# Fitting a nanobody to the loops of a DUF3795 protein

The site on this DUF3795 domain-containing protein from Bacillota poses a mixed chemical problem. Its loops offer leucines to bury, but nearby glutamates and backbone groups need polar partners once water is displaced. A binder has to satisfy both across an irregular surface.

Target sequence: MKFSEELIAPCGMNCGVCIAYLREKNKCCGCLSLGTNKQAHCNKCSIKFCDEHNRSEFTYCYECHKFPCSRIRKLEKRYVENYHVSLIENSTSISKYGFSEFIMNESEKWKCKNCGEVLCIHRNICLNCKEETNI

Starting nanobody: EVQLQESGGGLVQAGGSLRLSCAASGRTSSIYPEGWFRQAPGKEREFVAEILVPSGSTYYADSVKGRFTISRDNAKNTVYLQMNSLKPEDTAVYYCAAGSRTRPGLKYWGQGTQVTVSS

Predicted starting complex, target first:
Amino acid sequence: MKFSEELIAPCGMNCGVCIAYLREKNKCCGCLSLGTNKQAHCNKCSIKFCDEHNRSEFTYCYECHKFPCSRIRKLEKRYVENYHVSLIENSTSISKYGFSEFIMNESEKWKCKNCGEVLCIHRNICLNCKEETNI
Amino acid sequence: EVQLQESGGGLVQAGGSLRLSCAASGRTSSIYPEGWFRQAPGKEREFVAEILVPSGSTYYADSVKGRFTISRDNAKNTVYLQMNSLKPEDTAVYYCAAGSRTRPGLKYWGQGTQVTVSS
């Protein structure tokens, strides 16, 4: 199992499959990490820095009374259209079944069927064996 | 609500070692993750190392990888930075930092501890 709870972003993104996390140099350590080698939009992310965290203490957007808010719905549309992944479904799965079940399912979902390495959400090929992916 | 206290800084000769400590107090259950930054005179504060709480996963800046080791004593809410093979370029004020589990954009900072590496 290659993923852990702290790799899941407030918006439902699995940072463990992000190209910035998977690259060898200047690695992003995940959305919630202290490191500064994140993609530029992550350093200014309106979801991560949302003022609702100040009103109620929560990490994940599914815990917010406004979920799924307009910011989440805009990001959802982009991820579904560009990468065929629903961040709202990720969040809903975590809310209903917990992180352990979600992480187990993610480990199988993002496993390259040819070489067994972790697939990247931002690519159409396995970074290790170069086989095309159907995700 | 989280307070961070660094200790262990000082003067050391190049090639030497130092161990920094950062004790956390207050609402420590909201800490997520913890780490170290440093700032040399005239430079911006830069990331050094961090440790993630549930997994214990560690990450390092390229400039310190292989020489520095971060670790955590969960019972004491204390994070350590073991610094080996020190170089004059490591001279800086070292700051302990912690993220907030419930306010993901917030960082807590210690007051800093001076590390000076002489040649």
């Amino acid at each position: 199992m290659k993923f852990s709870e702290e790799l899941i972003a407030p918006c439902g993104m699995n940072c463990g499959v992000c190209i910035a996390y998977l690259r060898e140099k200047n690695k992003c350590c995940g959305c919630l990490s202290l490191g500064t080698n994140k993609q530029a939009h992550c350093n200014k992310c309106s979801i991560k820095f949302c003022d609702e965290h100040n009103r109620s203490e929560f990490t994940y957007c599914y815990e917010c009374h406004k979920f799924p808010c307009s910011r989440i719905r805009k990001l959802e549309k982009r991820y579904v259209e560009n990468y065929h992944v629903s961040l709202i479904e990720n969040s809903t799965s975590i809310s209903k079944y917990g992180f352990s079940e979600f992480i187990m399912n993610e480990s199988e979902k993002w496993k390259c069927k040819n070489c067994g390495e972790v697939l990247c959400i931002h690519r159409n090929i396995c970074l290790n064996c170069k086989e095309e992916t159907n995700i | 609500e989280v307070q961070l206290q660094e200790s262990g800084g000082g003067l050391v000769q190049a090639g030497g070692s130092l161990r920094l400590s950062c004790a956390a107090s207050g609402r420590t259950s909201s800490i997520y993750p913890e780490g170290w930054f440093r700032q040399a005179p005239g430079k911006e504060r830069e990331f050094v190392a961090e440790i993630l709480v549930p997994s214990g996963s560690t990450y390092y800046a390229d400039s310190v990888k292989g020489r520095f080791t971060i670790s955590r004593d969960n019972a004491k809410n204390t994070v350590y930075l073991q610094m080996n093979s020190l170089k004059p370029e490591d001279t800086a004020v070292y700051y302990c930092a912690a993220g907030s589990r419930t306010r993901p954009g917030l960082k807590y900072w210690g007051q800093g501890t001076q590390v000076t590496v002489s040649s």

Every complex described here is a computed model, and every binding outcome is a prediction drawn from those models. Residues are numbered sequentially along each chain, without an antibody scheme. Each round mutates the baseline, the best nanobody so far.

## Round 1: Thr102→Arg

This CDR3 mutation leaves predicted binding about the same and is not kept. Threonine rests against target Glu57 and Phe58. Arginine hydrogen-bonds to their backbones and forms a salt bridge with target Glu63, but the cost of ordering a long side chain may cancel the gain.

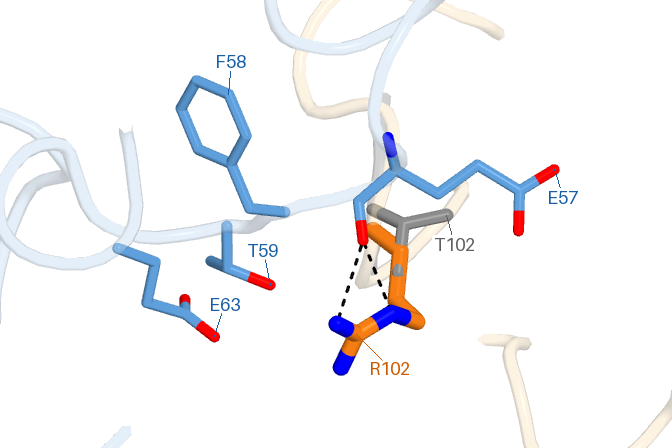
Thr102→Arg, with the old side chain gray, the new one orange, and target Glu57, Phe58, Thr59 and Glu63 blue. Throughout, dashed lines are the polar contacts of just the one model drawn; some don't hold up in repeat predictions, and the text doesn't count them.

## Round 2: Pro104→Ile

Isoleucine at this CDR3 position is predicted to impair binding. Proline nestles among target Pro10, Leu32 and His53. Isoleucine retains Leu32 but trades the others for target Lys48 and Thr59, apparently a poorer fit.

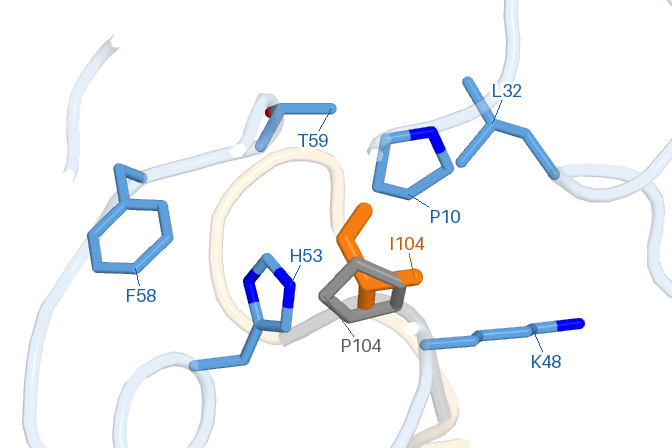
Pro104→Ile among target Pro10, Leu32, Lys48, His53 and Thr59.

## Round 3: Ser55→Asn

This variant is expected to be a much weaker binder. The CDR2 serine hydrogen-bonds to target Glu6, whereas asparagine merely touches it and bonds to target Ser4. Binder Pro104 also loses target Leu32. A short hydroxyl seems better placed to serve the carboxylate.

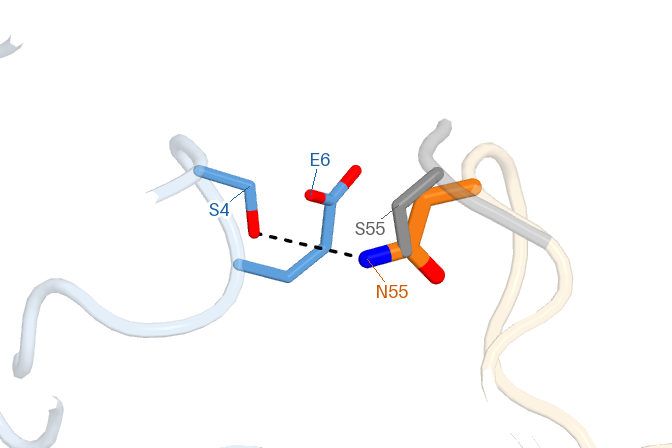
Ser55→Asn beside target Ser4 and Glu6.

## Round 4: Pro33→Leu + Ser57→Thr

The pair underperforms in silico. In CDR1, leucine adds target Ser33 to proline's contact with target Leu34, while CDR2 position 57 loses its faint touch on target Glu6. Binder Glu50 exchanges a hydrogen bond to target Gly35 for one to Ser33, and binder Pro104 leaves target Leu32. Neither mutation can be blamed alone.

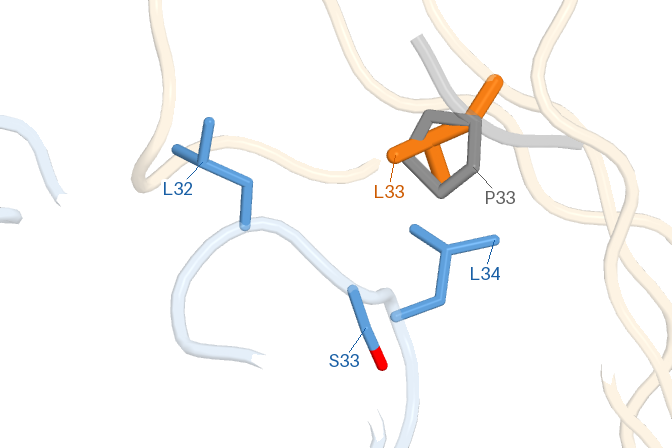
Pro33→Leu against target Leu32, Ser33 and Leu34.

## Round 5: Tyr59→Met

Predicted binding hardly moves, so the starting nanobody remains the baseline. Either side chain at this CDR2 position lies against target Cys29, suggesting that this contact needs no aromatic ring.

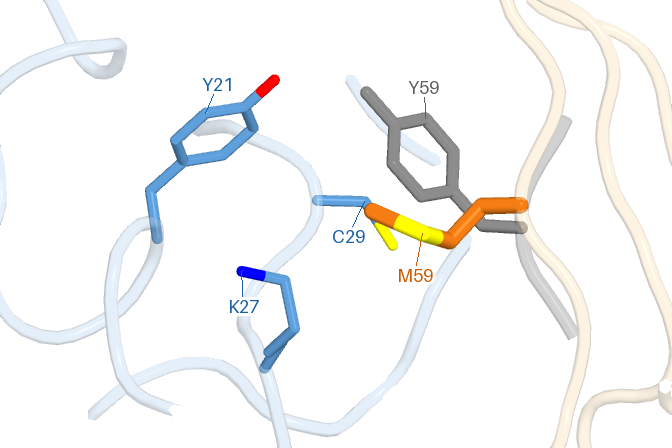
Tyr59→Met near target Tyr21, Lys27 and Cys29.

## Round 6: Leu52→Phe

With phenylalanine in CDR2, the nanobody is predicted to bind far more tightly and becomes the baseline. Leucine reaches only target Glu6, while the ring also covers Leu32 and Ser33, plausibly filling space between helix and loop.

Around it, binder Glu50, Ser57 and Asp62 gain hydrogen bonds to target Ser33, Glu6 and the Asn26 backbone, respectively. Glu50 gives up its packing against target Leu34 and its bond to target Gly35.

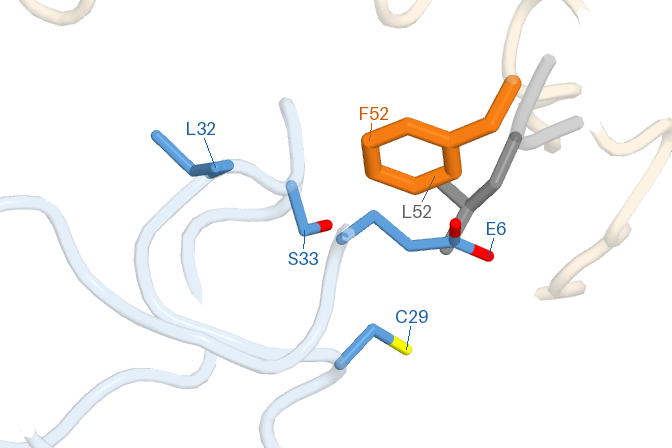
Leu52→Phe with target Glu6, Cys29, Leu32 and Ser33.

## Round 7: Arg103→Asn

This CDR3 mutation is predicted to improve binding and is carried forward. Both residues touch target His53 and hydrogen-bond to Asn54, and binder Thr102 loses its packing against target Phe58. The contacts do not explain the gain.

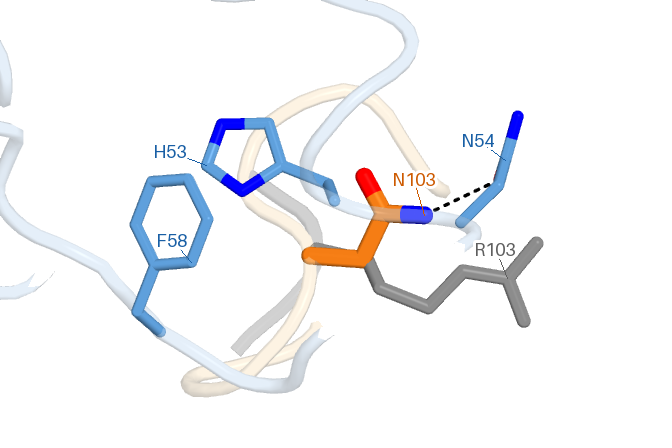
Arg103→Asn beside target His53, Asn54 and Phe58.

## Round 8: Pro104→Trp

Weaker binding is predicted for tryptophan. It keeps proline's current target partners, Pro10, His53 and Thr59, and adds Leu32, Lys48 and Phe49. However, binder Asn103 loses target His53 and its bond to Asn54, and binder Thr102 switches its backbone bond from target Phe58 to Asn54. Taken with the isoleucine result, this suggests that proline helps shape CDR3.

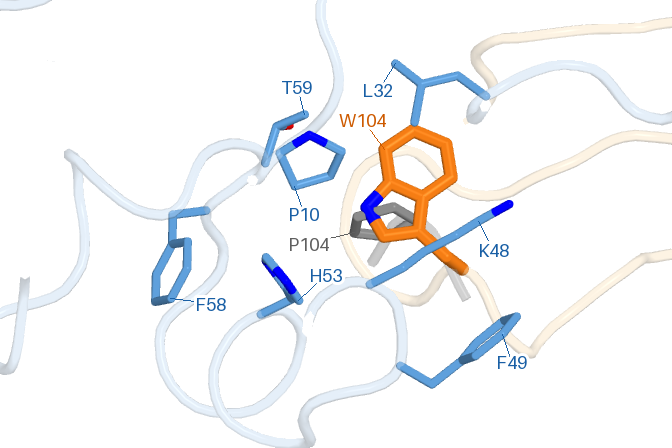
Pro104→Trp among target Pro10, Leu32, Lys48, Phe49, His53 and Thr59.

## Round 9: Arg27→Lys

Lysine roughly matches the baseline in silico, and arginine stays. Either CDR1 cation forms a salt bridge with target Glu57, so charge probably matters more than shape. Binder Asn103 loses its bond to target Asn54 at no evident cost.

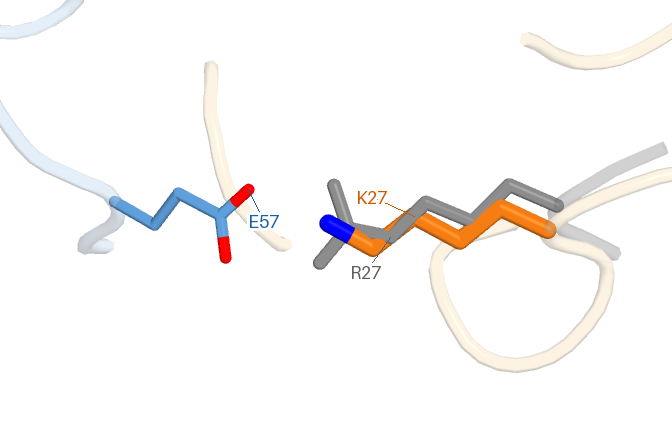
Arg27→Lys opposite target Glu57.

## Round 10: Gly35→Met

This CDR1 mutation is predicted to impair binding severely. Glycine only grazes target Leu34. Methionine presses against it and the pose shifts, with binder Arg27 losing target Glu57 and binder Tyr32 losing target Glu6 and Leu32. Glycine probably leaves room that the target's leucine needs.

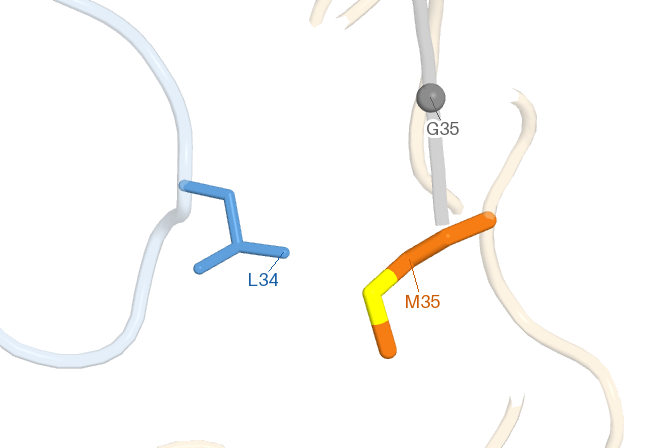
Gly35→Met against target Leu34.

## Round 11: Pro33→Tyr

The tyrosine variant is expected to be a weaker binder. Its ring reaches beyond target Leu34 to Leu32 and Ser33, but seems to crowd its neighbours. Binder Phe52 loses target Leu32, binder Tyr32 loses target Glu6, and binder Glu50 loses its bond to target Ser33.

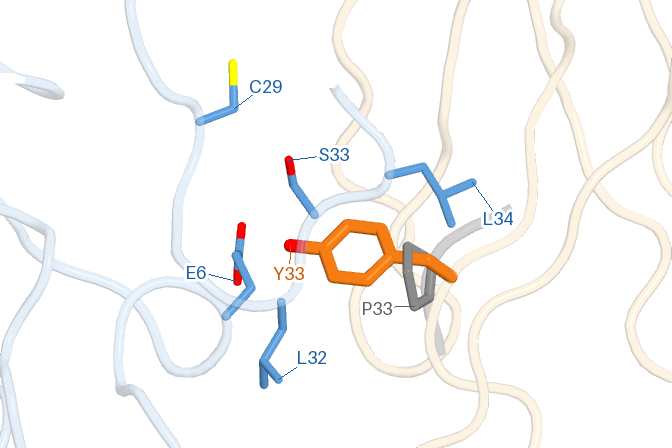
Pro33→Tyr with target Glu6, Leu32, Ser33 and Leu34.

## Round 12: Gly105→Tyr

Tyrosine here in CDR3 underperforms in silico. Glycine brushes target Lys48 and Phe49, and the ring settles against Phe49. Meanwhile binder Asn103 and Pro104 lose target His53 and Pro10, respectively, so the bulk may unseat the loop.

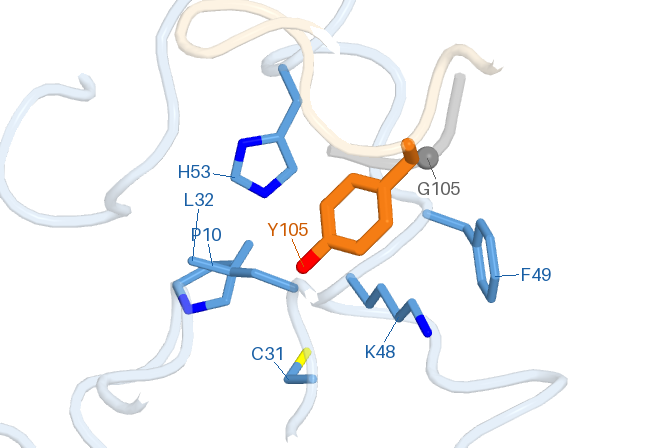
Gly105→Tyr near target Pro10, Lys48, Phe49 and His53.

## Round 13: Glu34→Ile + Ser57→Thr

Together these mutations outperform the baseline in silico, and both are kept. Their own contacts change little: CDR1 position 34 still skims target Leu34, and threonine preserves serine's bond to target Glu6. Elsewhere, binder Tyr59 gains packing and a hydrogen bond with target Tyr21, binder Glu50 again leans on target Leu34, and binder Asn103 loses its bond to target Asn54. The credit cannot be assigned to either mutation alone.

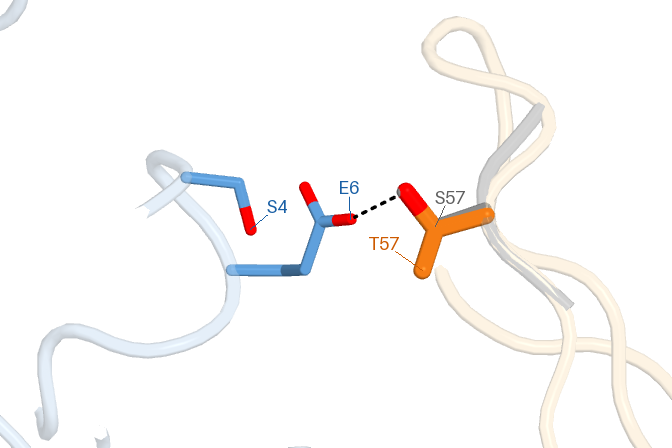
Ser57→Thr beside target Ser4 and Glu6.

## Round 14: Pro33→Thr

This variant is predicted to bind more weakly. Threonine touches target Leu34 as proline does, yet binder Asn103 loses target His53 and binder Pro104 loses target Pro10 and Leu32. Since even a small replacement fares worse, proline's backbone constraint may matter.

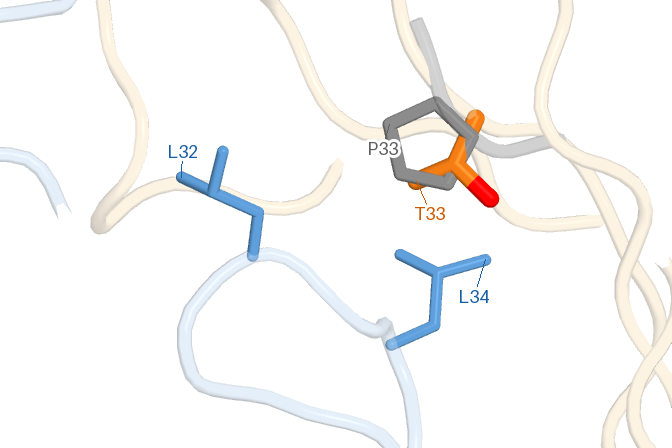
Pro33→Thr against target Leu32 and Leu34.

## Round 15: Pro33→Phe

A much weaker binder is expected, and proline stays. Phenylalanine spreads from target Leu34 onto Glu6, Leu32 and Ser33, while binder Tyr32 loses Glu6 and binder Phe52 loses the other two. As with tyrosine, the ring appears to compete for surface that is already covered.

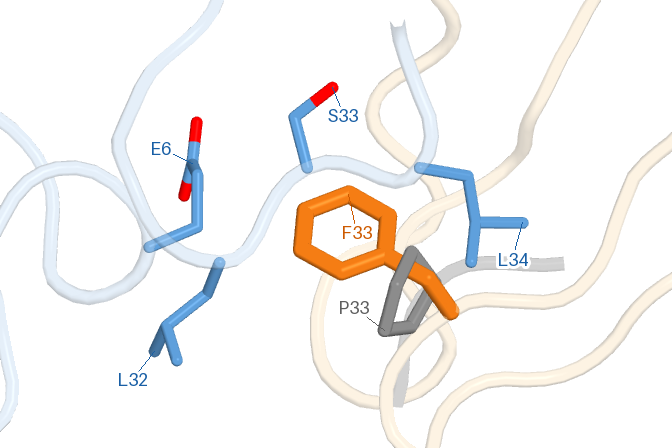
Pro33→Phe with target Glu6, Leu32, Ser33 and Leu34.

## Leu52→Phe + Arg103→Asn + Glu34→Ile + Ser57→Thr

The best design overall carries these four mutations. It is predicted to bind far more tightly than the starting nanobody, and its interface is modelled with confidence.

Final nanobody: EVQLQESGGGLVQAGGSLRLSCAASGRTSSIYPIGWFRQAPGKEREFVAEIFVPSGTTYYADSVKGRFTISRDNAKNTVYLQMNSLKPEDTAVYYCAAGSRTNPGLKYWGQGTQVTVSS

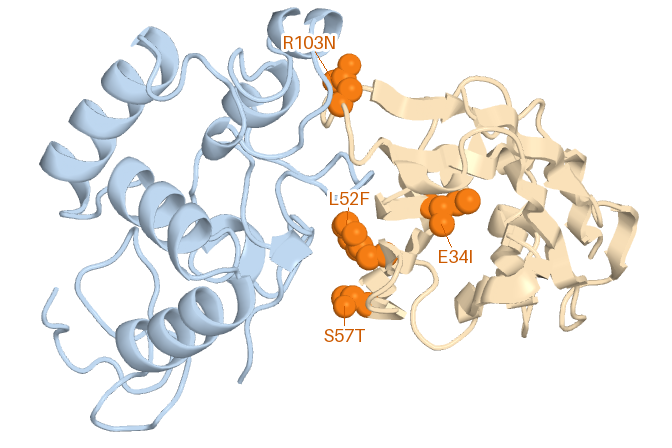
The final complex, with the target pale blue, the binder pale orange and the mutated side chains as orange spheres.

## What this target wants from a binder

The predictions favor a snug, largely nonpolar cradle for target Leu34, built from binder Pro33, Phe37 and Phe47, with binder Gly35 leaving room and Glu50 and Lys107 bonding to the leucine's backbone. Next to it, they favor an aromatic ring at binder position 52, spanning target Glu6, Leu32 and Ser33, and small hydroxyl side chains at binder positions 55 and 57 for that glutamate.

At the edges, either arginine or lysine at binder position 27 serves target Glu57. In CDR3, the models prefer Asn103 and Pro104 against target His53, followed by a glycine.

They disfavor replacing either binder proline, putting bulk at binder positions 35 or 105, and exchanging the hydroxyl of binder Ser55 for an amide. A larger side chain often touches more of this target, yet predicted binding tends to suffer when its neighbours lose their hold.